Biochemist: What is the target, and where does the antibody sit on it?

Structural biologist: It is a pyruvate kinase C-terminal domain-containing protein from the Asgard group, possibly just one domain of it. The heavy chain of the antibody Fv lies against a helical face, while light CDR1 reaches into a pocket bordered by basic residues. All the structures and binding outcomes we discuss are computed, not measured.

Biochemist: The target sequence is MSDVVETIVYFQKPGKENTEKTLKLAYEYAEEYNIPKIVIASTKGYTAAKALDIFTDLSKLIIVTHSTGFRKPGFQEMDQELLELLKKKEIDVLTTTHAFAGIDRAVRKKHGTWLFAELVAEVYRTFGQGTKVCAEIVVMAADAGLIPINQDVLAVAGTGRGADTIWQIAPANSHRFLELKLKKCLCKPL

The starting design, numbered sequentially along each chain, is VH: QVQLQQSGAELVRPGTSVKMSCKAAGYDFRFAETGWIKQRPGHGLEWIGDIMAAFSLKNYNEKFKVKATLTADTSSVTAYMQLSSLTSEDSAIYYCTRDGEYGLDYWGQGTLVTVSA VL: DIVMTQSPSSLAMSVGQKVTLSCKSSQSLEDSWDEINYLAWYQQKPGQSPKMLVYFASNRYSGVPDRFIGSGSGTDFTLTISSVQAEDLADYFCQQDVSYPYTFGAGTKLELK

The predicted pose of the binder on its target:
């Protein structure tokens, strides 16, 4: 087989302003290459709401929120009216323990020592904050049984609020984390 | 260029309602939340709530949930706030804001509401 | 609600002096995914709307002079004016937008004398 030659979009500035272009690129790529799922991080709902506007086939869409209780015990940061809208449209929404920041973060906050999962997150952050979140949400979705492990998916995340990063990822469950492959970057900030 | 133009000052009686407007330009009004802020002398700044026009998604500070009603009209690119059952405690300057890339980075000029018997 | 506590409540300074304003939050303002501190500083001159000076704790907003320096993380934040100018007479507010309802500090009034 010949080599694969692709174009990557590099944004001059990270953040929310890139969200529409990122989501359009993700959707168009997933349609062209028959990617079954697009896993999207959304904290308060901005990116999820934009995805509802942009995607015509909503069956590809999986929304991953912050874990409940991060800010305040039992509190969910995602907009409640948006959660009801997503449920009404039968879109998968995943709310669970963060793959890189659960118990490890609790230990670090108490004792000031970095543990393995948060160090993994730091390595991914050398490729940008969006890259770390992309890897994290794919592992979370895989463990929740929301994506096939034998097909690539797209992951969409960003820096701060909104989206600016897309990776095509071969998924893996957390117990098989070293089988995860970040295969193609479609966009990210410089 | 981002612009937020608010409606003019209101002099109103207790027990009535007032509706003020915030006309936007120069950005994606549908998806950027329009927020509302109350400012009274000695009471600082209080966030009332916000609205995302695209899906009429509203978030209220619980303190204002009965007092304030937020709406938006995408065709006129205008956000609205109605205050009901007015009392002297509602006399304030009310700002609209755009929740932009970095937070509340553009503010309207303010609408002065004076509730007077 | 996240309580934002500013100190001092007022301050009188001479032109050229260094000023440090404190803002403390009742909860961490750091987001778990991006680790950004969602803390902003605003300047409000008499008769005007607030204007953003600093976002994400330490980034100067476009057009803001270099003398305005935001710093801090977690629950403790500062705004430093390295050399106060006459036009810096204003109220200064910190604000969090990490969690609803968004909340502001009570402000610090800067007077020039």
């Amino acid at each position: 087989m010949s080599d694969v030659v692709e174009t990557i979009v590099y944004f001059q500035k990270p953040g929310k302003e890139n969200t529409e272009k990122t989501l359009k690129l993700a959707y168009e790529y997933a349609e062209e290459y028959n990617i079954p799922k697009i896993v999207i991080a959304s904290t308060k709902g901005y990116t999820a709401a934009k995805a509802l506007d942009i995607f015509t086939d909503l069956s590809k869409l999986i929304i991953v929120t912050h874990s409940t209780g991060f800010r305040k015990p039992g509190f969910q940061e995602m907009d409640q009216e948006l959660l009801e809208l997503l449920k009404k449209k039968e879109i998968d929404v995943l709310t669970t323990t963060h793959a890189f920041a659960g118990i490890d973060r609790a230990v670090r906050k108490k004792h000031g020592t970095w543990l393995f999962a948060e160090l993994v997150a730091e390595v991914y952050r050398t490729f940008g904050q969006g890259t770390k979140v992309c890897a994290e949400i794919v592992v979370m979705a895989a463990d929740a049984g929301l994506i096939p492990i034998n097909q690539d998916v797209l992951a969409v995340a960003g820096t701060g609020r909104g989206a600016d990063t897309i990776w095509q990822i071969a998924p893996a469950n957390s117990h098989r984390f070293l089988e995860l492959k970040l295969k193609k970057c479609l966009c990210k900030p410089l | 260029q981002v612009q937020l133009q608010q409606s003019g000052a209101e002099l109103v009686r207790p027990g009535t309602s007032v509706k003020m407007s915030c006309k936007a330009a120069g950005y994606d009004f549908r998806f950027a939340e329009t927020g509302w802020i109350k400012q009274r002398p000695g009471h600082g700044l209080e966030w009332i709530g916000d609205i995302m026009a695209a899906f009429s998604l509203k978030n209220y500070n619980e303190k204002f949930k009965v007092k304030a009603t937020l709406t938006a009209d995408t065709s006129s690119v205008t956000a609205y706030m109605q205050l009901s059952s007015l009392t002297s405690e509602d006399s304030a300057i009310y700002y609209c804001t755009r929740d932009g890339e970095y937070g509340l980075d553009y503010w309207g000029q303010g609408t002065l509401v004076t509730v007077s018997a | 609600d996240i309580v934002m506590t500013q100190s001092p409540s007022s301050l009188a300074m001479s032109v050229g002096q260094k000023v440090t304003l404190s803002c403390k939050s009742s909860q961490s303002l750091e987001d778990s995914w991006d680790e950004i501190n969602y803390l902003a500083w605003y300047q409000q001159k008499p008769g005007q709307s607030p204007k953003m000076l600093v976002y994400f704790a330490s980034n100067r907003y476009s057009g803001v002079p270099d003398r305005f320096i935001g710093s801090g993380s977690g629950t403790d934040f500062t705004l430093t004016i390295s050399s106060v100018q006459a036009e810096d007479l204003a109220d200064y507010f910190c604000q969090q937008d990490v969690s609803y309802p968004y909340t502001f500090g009570a402000g610090t009034k800067l007077e020039l004398k």

What does the first trial, light W33L, do?

Structural biologist: Light W33 fills that pocket, touching the target's A41, V64, T65, H66, H98, V133 and I137. It hydrogen-bonds to H98 and, through its backbone, to R125, Q129 and K132. With leucine, the design is a far poorer predicted binder, and no reliable pose emerges. Leucine is probably too small to replace the broad indole ring.

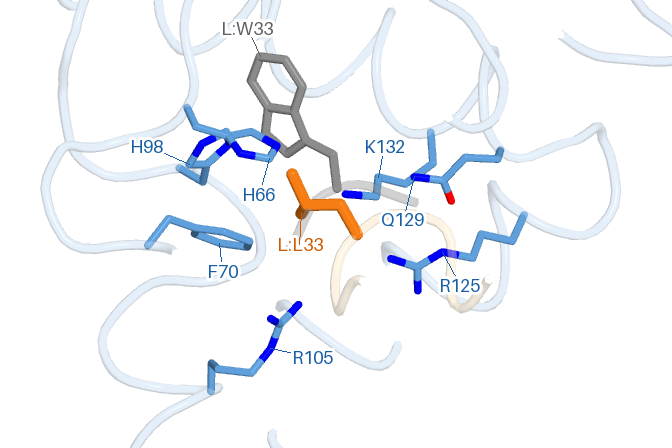
Light W33L near the target's H66, H98 and Q129, with the old side chain gray, the new one orange and target residues blue. Here and below, any dashes link polar atoms that lie close in one sampled model; the description keeps to bonds found in a majority of the models.

Biochemist: What about light E35I?

Structural biologist: The glutamate forms salt bridges with the target's R105 and R125, but also lies near its acidic E118 and E122. The substitution gives a better predicted binder, which becomes the working design. Isoleucine makes no steady contact here, so the gain may come from relieving repulsion or avoiding the cost of stripping water from a charge.

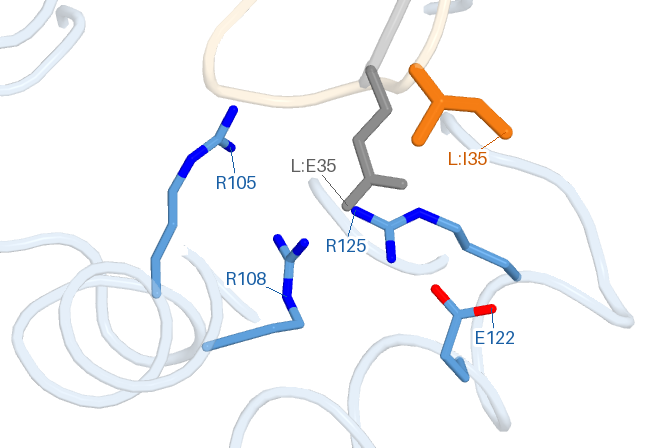
Light E35I beside the target's R105, R108, E122 and R125.

Biochemist: And light L29G together with light E30D?

Structural biologist: L29 only grazes the target's R71, while E30 bonds to R71 through its backbone and pairs with K109. This is a much poorer predicted binder, with no trustworthy pose. Glycine could loosen the loop, or the shorter acid could fall short of its partner; the trial cannot separate the two.

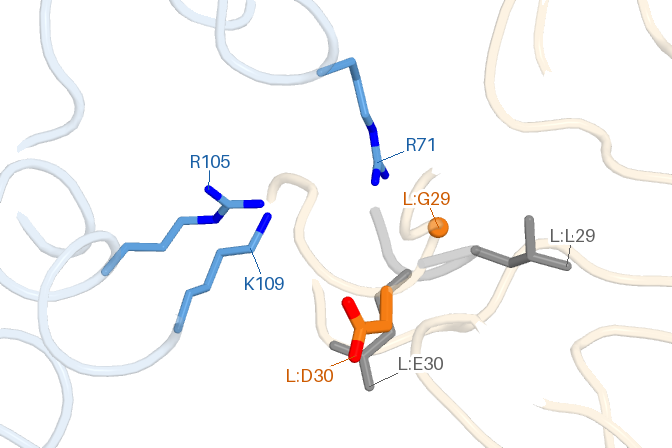
Light L29G and E30D near the target's R71, R105 and K109.

Biochemist: What happens with heavy L57H and light D31G?

Structural biologist: Heavy L57 rests against the target's E81 and L82. Light D31 hydrogen-bonds to H66 and sits near the like charge of E77. Together the changes make a far poorer predicted binder. The histidine touches D79 instead, and the glycine trades the H66 bond for a backbone bond to R105. Lost hydrophobic contact or a floppier light loop could be responsible.

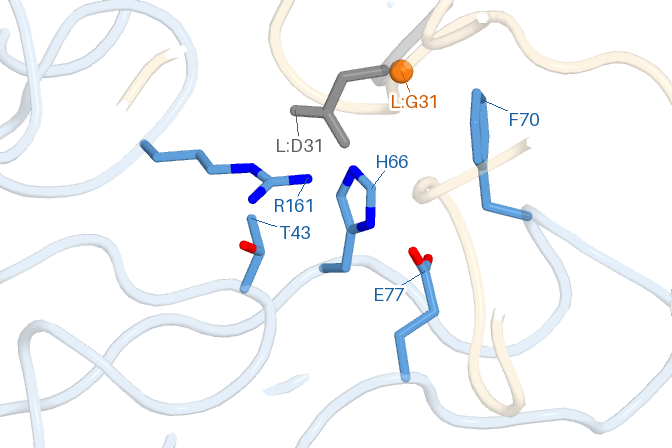
Light D31G near the target's H66, F70 and E77.

Biochemist: Suppose light D31Q is made alone?

Structural biologist: That replaces the same aspartate between the target's H66 and E77, and the result is a poorer predicted binder. Glutamine still bonds to H66 and removes the charge clash, but neighbouring light S32 switches its hydrogen bond from H66 to H98. Aspartate may set the loop's shape better, though the contacts give no clear explanation.

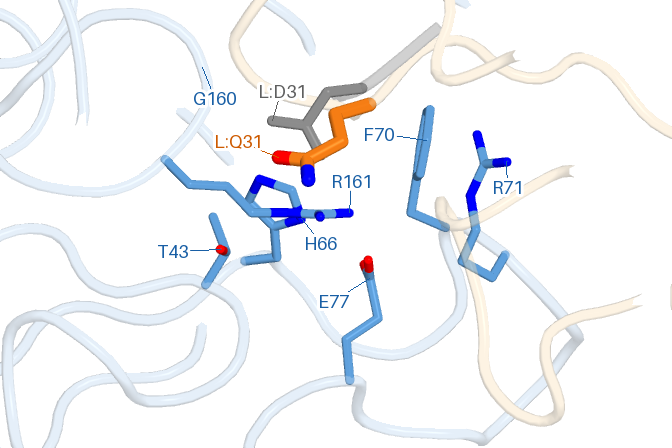
Light D31Q among the target's H66, F70, R71 and E77.

Biochemist: How does light I36L fare with light D97Y?

Structural biologist: I36 leans on the target's T159, and D97 makes a backbone hydrogen bond to K44. This is neither a better nor a poorer predicted binder, so the working design still carries only light E35I. Leucine just brushes T159 and G160, and the tyrosine meets R161 as light Y38 loses it. The gains and losses may cancel.

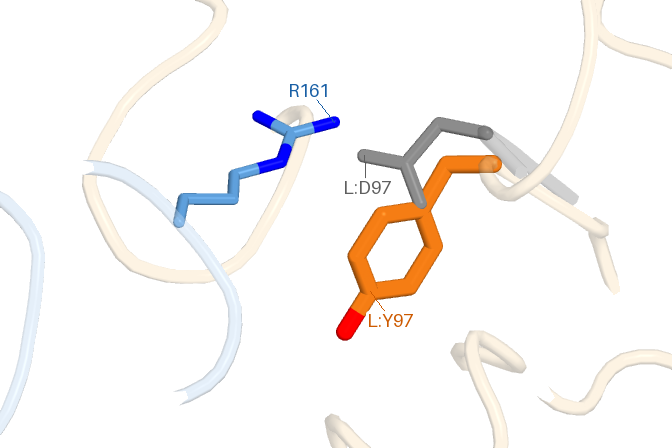
Light D97Y beside the target's R161.

Biochemist: What does light S32Q do?

Structural biologist: The serine hydrogen-bonds to the target's H66, touches F70 and has a backbone bond to R105. Glutamine yields a better predicted binder and joins the working design. It stays against H66 and F70 while hydrogen-bonding to S67, H98 and the backbones of S67 and A101. Its longer reach, with an amide that both donates and accepts, seems to suit this polar recess.

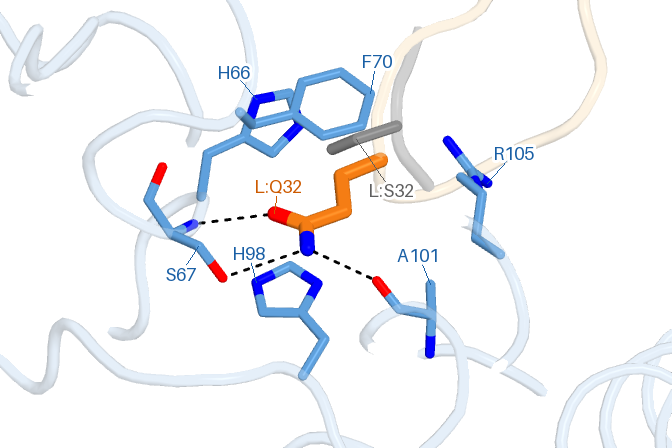
Light S32Q among the target's H66, S67, F70, H98 and A101.

Biochemist: And heavy E101W with light I36V?

Structural biologist: Heavy E101 lies against the target's K16 and E17, sharing the latter's charge, and light I36 touches T159. The pair makes a poorer predicted binder and is dropped. Tryptophan spreads across P14, G15, K16 and R161, but valine has no steady contact, and light Q32 loses its bond to A101. The bulky ring may shift the fit, or the shorter valine may leave a gap.

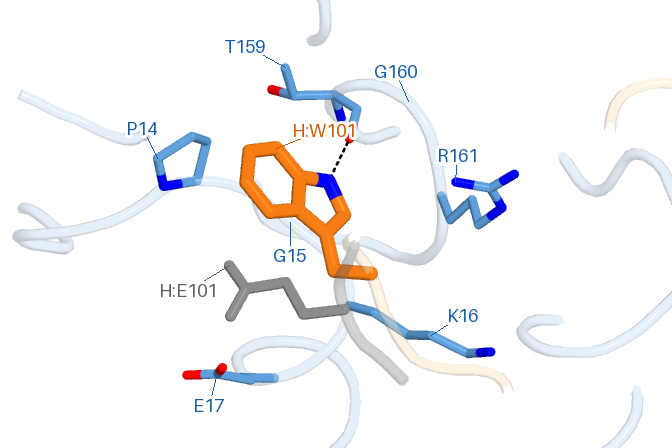
Heavy E101W near the target's P14, K16, E17 and R161.

Biochemist: What about heavy F55Y with heavy E101N?

Structural biologist: F55 covers the target's hydrophobic A49, L52 and L85, and E101 is still next to E17. Here we get a better predicted binder, and both substitutions are carried forward. Tyrosine keeps the same patch, while asparagine hydrogen-bonds to the backbones of P14, K16 and E17. A neutral amide plausibly fits there without repelling E17, but neither change is tested alone.

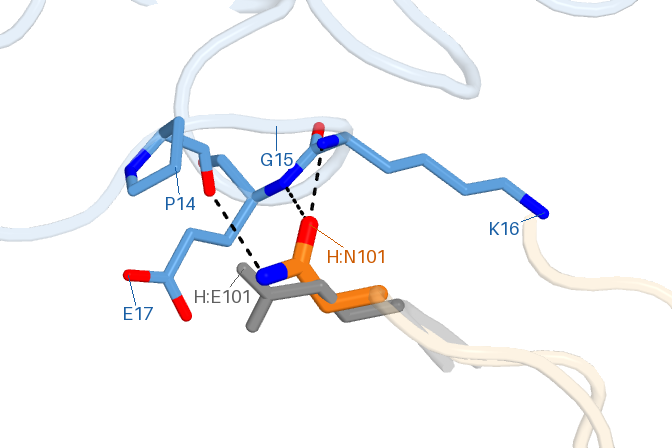
Heavy E101N beside the target's P14, G15, K16 and E17.

Biochemist: How does heavy D28T turn out?

Structural biologist: The aspartate pairs with the target's K50, although E20 is close. The threonine version is a poorer predicted binder. It makes no lasting contact, and heavy F31 and M52 lose touch with Y46 and A49, respectively. This salt bridge seems worth the nearby repulsion, perhaps because it steadies the heavy loops on the helix.

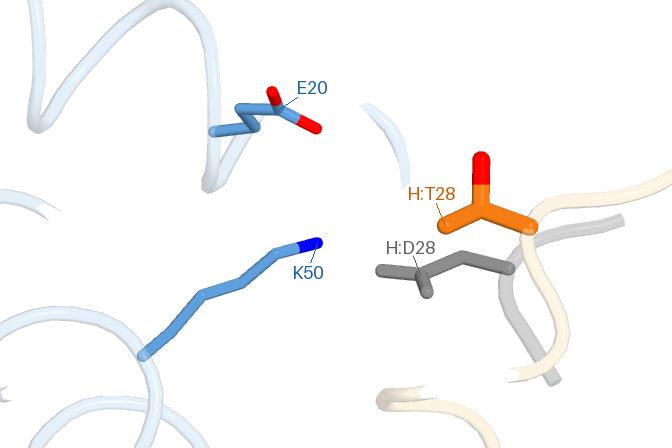
Heavy D28T near the target's E20 and K50.

Biochemist: What if we take light Q32F?

Structural biologist: Q32 holds that hydrogen-bond network with the target's H66, S67, H98 and A101. Phenylalanine leaves us with a poorer predicted binder. The ring contacts H66, F70, H98, A101 and R105, but the hydrogen bonds are gone. Filling the space apparently matters less than satisfying its polar groups.

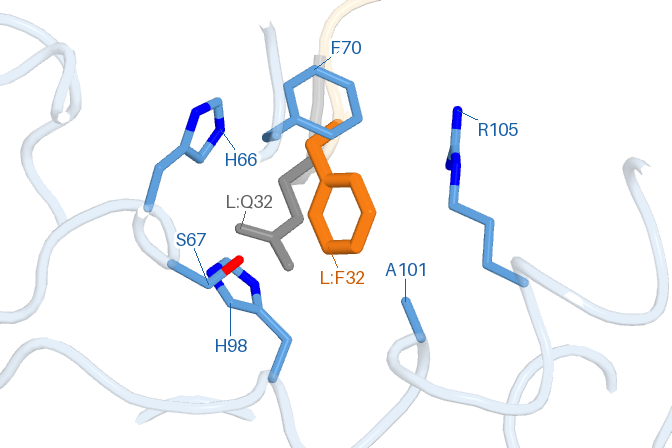
Light Q32F among the target's H66, S67, F70, H98 and R105.

Biochemist: And heavy D99Q combined with light W33H?

Structural biologist: In the working design, heavy D99 forms a salt bridge and a backbone bond with the target's K16. Light W33 fills its pocket and now bonds to T43. The combination is a far poorer predicted binder. Glutamine hardly reaches K16, and histidine keeps H66, H98 and V133 but loses A41, V64, T65 and I137. An underfilled pocket would fit the leucine result, though the lost salt bridge could also contribute.

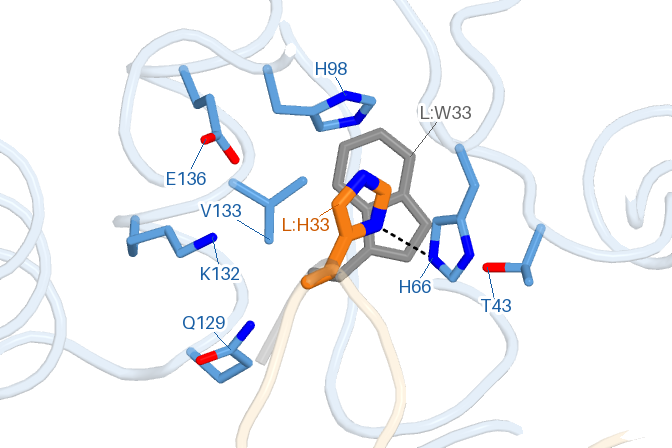
Light W33H near the target's T43, H66, H98 and V133.

Biochemist: What about light W33Y alone?

Structural biologist: Replacing the same pocket-filling tryptophan gives an about equally good predicted binder, and the working design keeps W33. Tyrosine preserves most of the pocket contacts, including A41 and I137, and hydrogen-bonds to the backbone of V64. A large aromatic that reaches deep enough seems to be what matters.

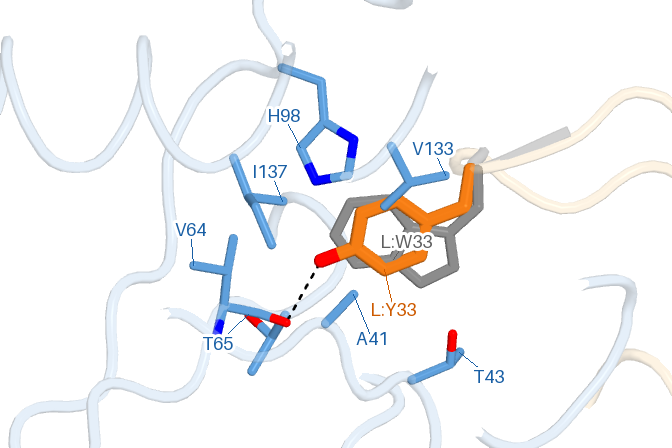
Light W33Y among the target's A41, V64, T65, H98, V133 and I137.

Biochemist: What does heavy Y55E do?

Structural biologist: The tyrosine lies over the target's A49, L52 and L85. With glutamate, this is a much poorer predicted binder. The new acid sits against D53 instead, and the salt bridges from heavy D28 to K50 and heavy R30 to D53 disappear. Losing hydrophobic cover while putting like charges together probably unsettles the whole patch.

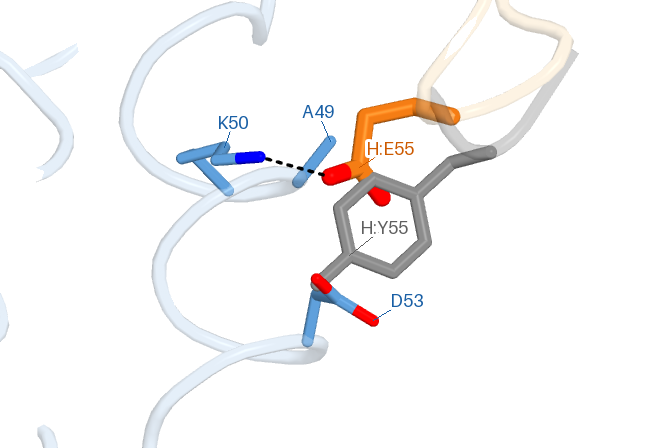
Heavy Y55E near the target's A49, K50 and D53, with the old binder laid onto the new pose.

Biochemist: Which design is best overall?

Structural biologist: The one with heavy F55Y and E101N and light S32Q and E35I. It is a far better predicted binder than the start, with a confidently modelled interface in which light I35 now touches the target's W114 and R125.

Its sequence is VH: QVQLQQSGAELVRPGTSVKMSCKAAGYDFRFAETGWIKQRPGHGLEWIGDIMAAYSLKNYNEKFKVKATLTADTSSVTAYMQLSSLTSEDSAIYYCTRDGNYGLDYWGQGTLVTVSA VL: DIVMTQSPSSLAMSVGQKVTLSCKSSQSLEDQWDIINYLAWYQQKPGQSPKMLVYFASNRYSGVPDRFIGSGSGTDFTLTISSVQAEDLADYFCQQDVSYPYTFGAGTKLELK

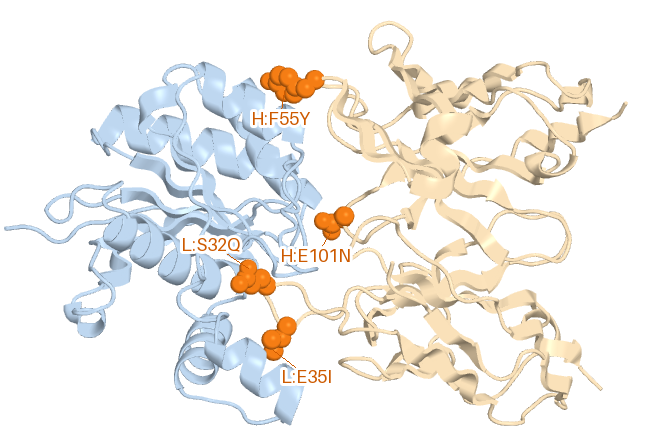
The whole final complex, with the target pale blue, the binder pale orange and side chains that differ from the start as orange spheres.

Biochemist: So what does this target want from a binder?

Structural biologist: On the light chain, the predictions favor tryptophan or tyrosine at 33 to fill the pocket, glutamine at 32 to bond with its polar edge, aspartate at 31, and isoleucine over glutamate at 35. On the heavy chain, they favor an aromatic at 55 over the hydrophobic patch and an acid at 28 facing the target's K50. Less certainly, since the evidence comes from paired substitutions, they favor asparagine at heavy 101 and keeping heavy L57 and D99 and light L29 and E30. The things to avoid are a smaller side chain at light 33, a nonpolar ring at light 32, an acid at heavy 55 and, possibly, glycines in light CDR1.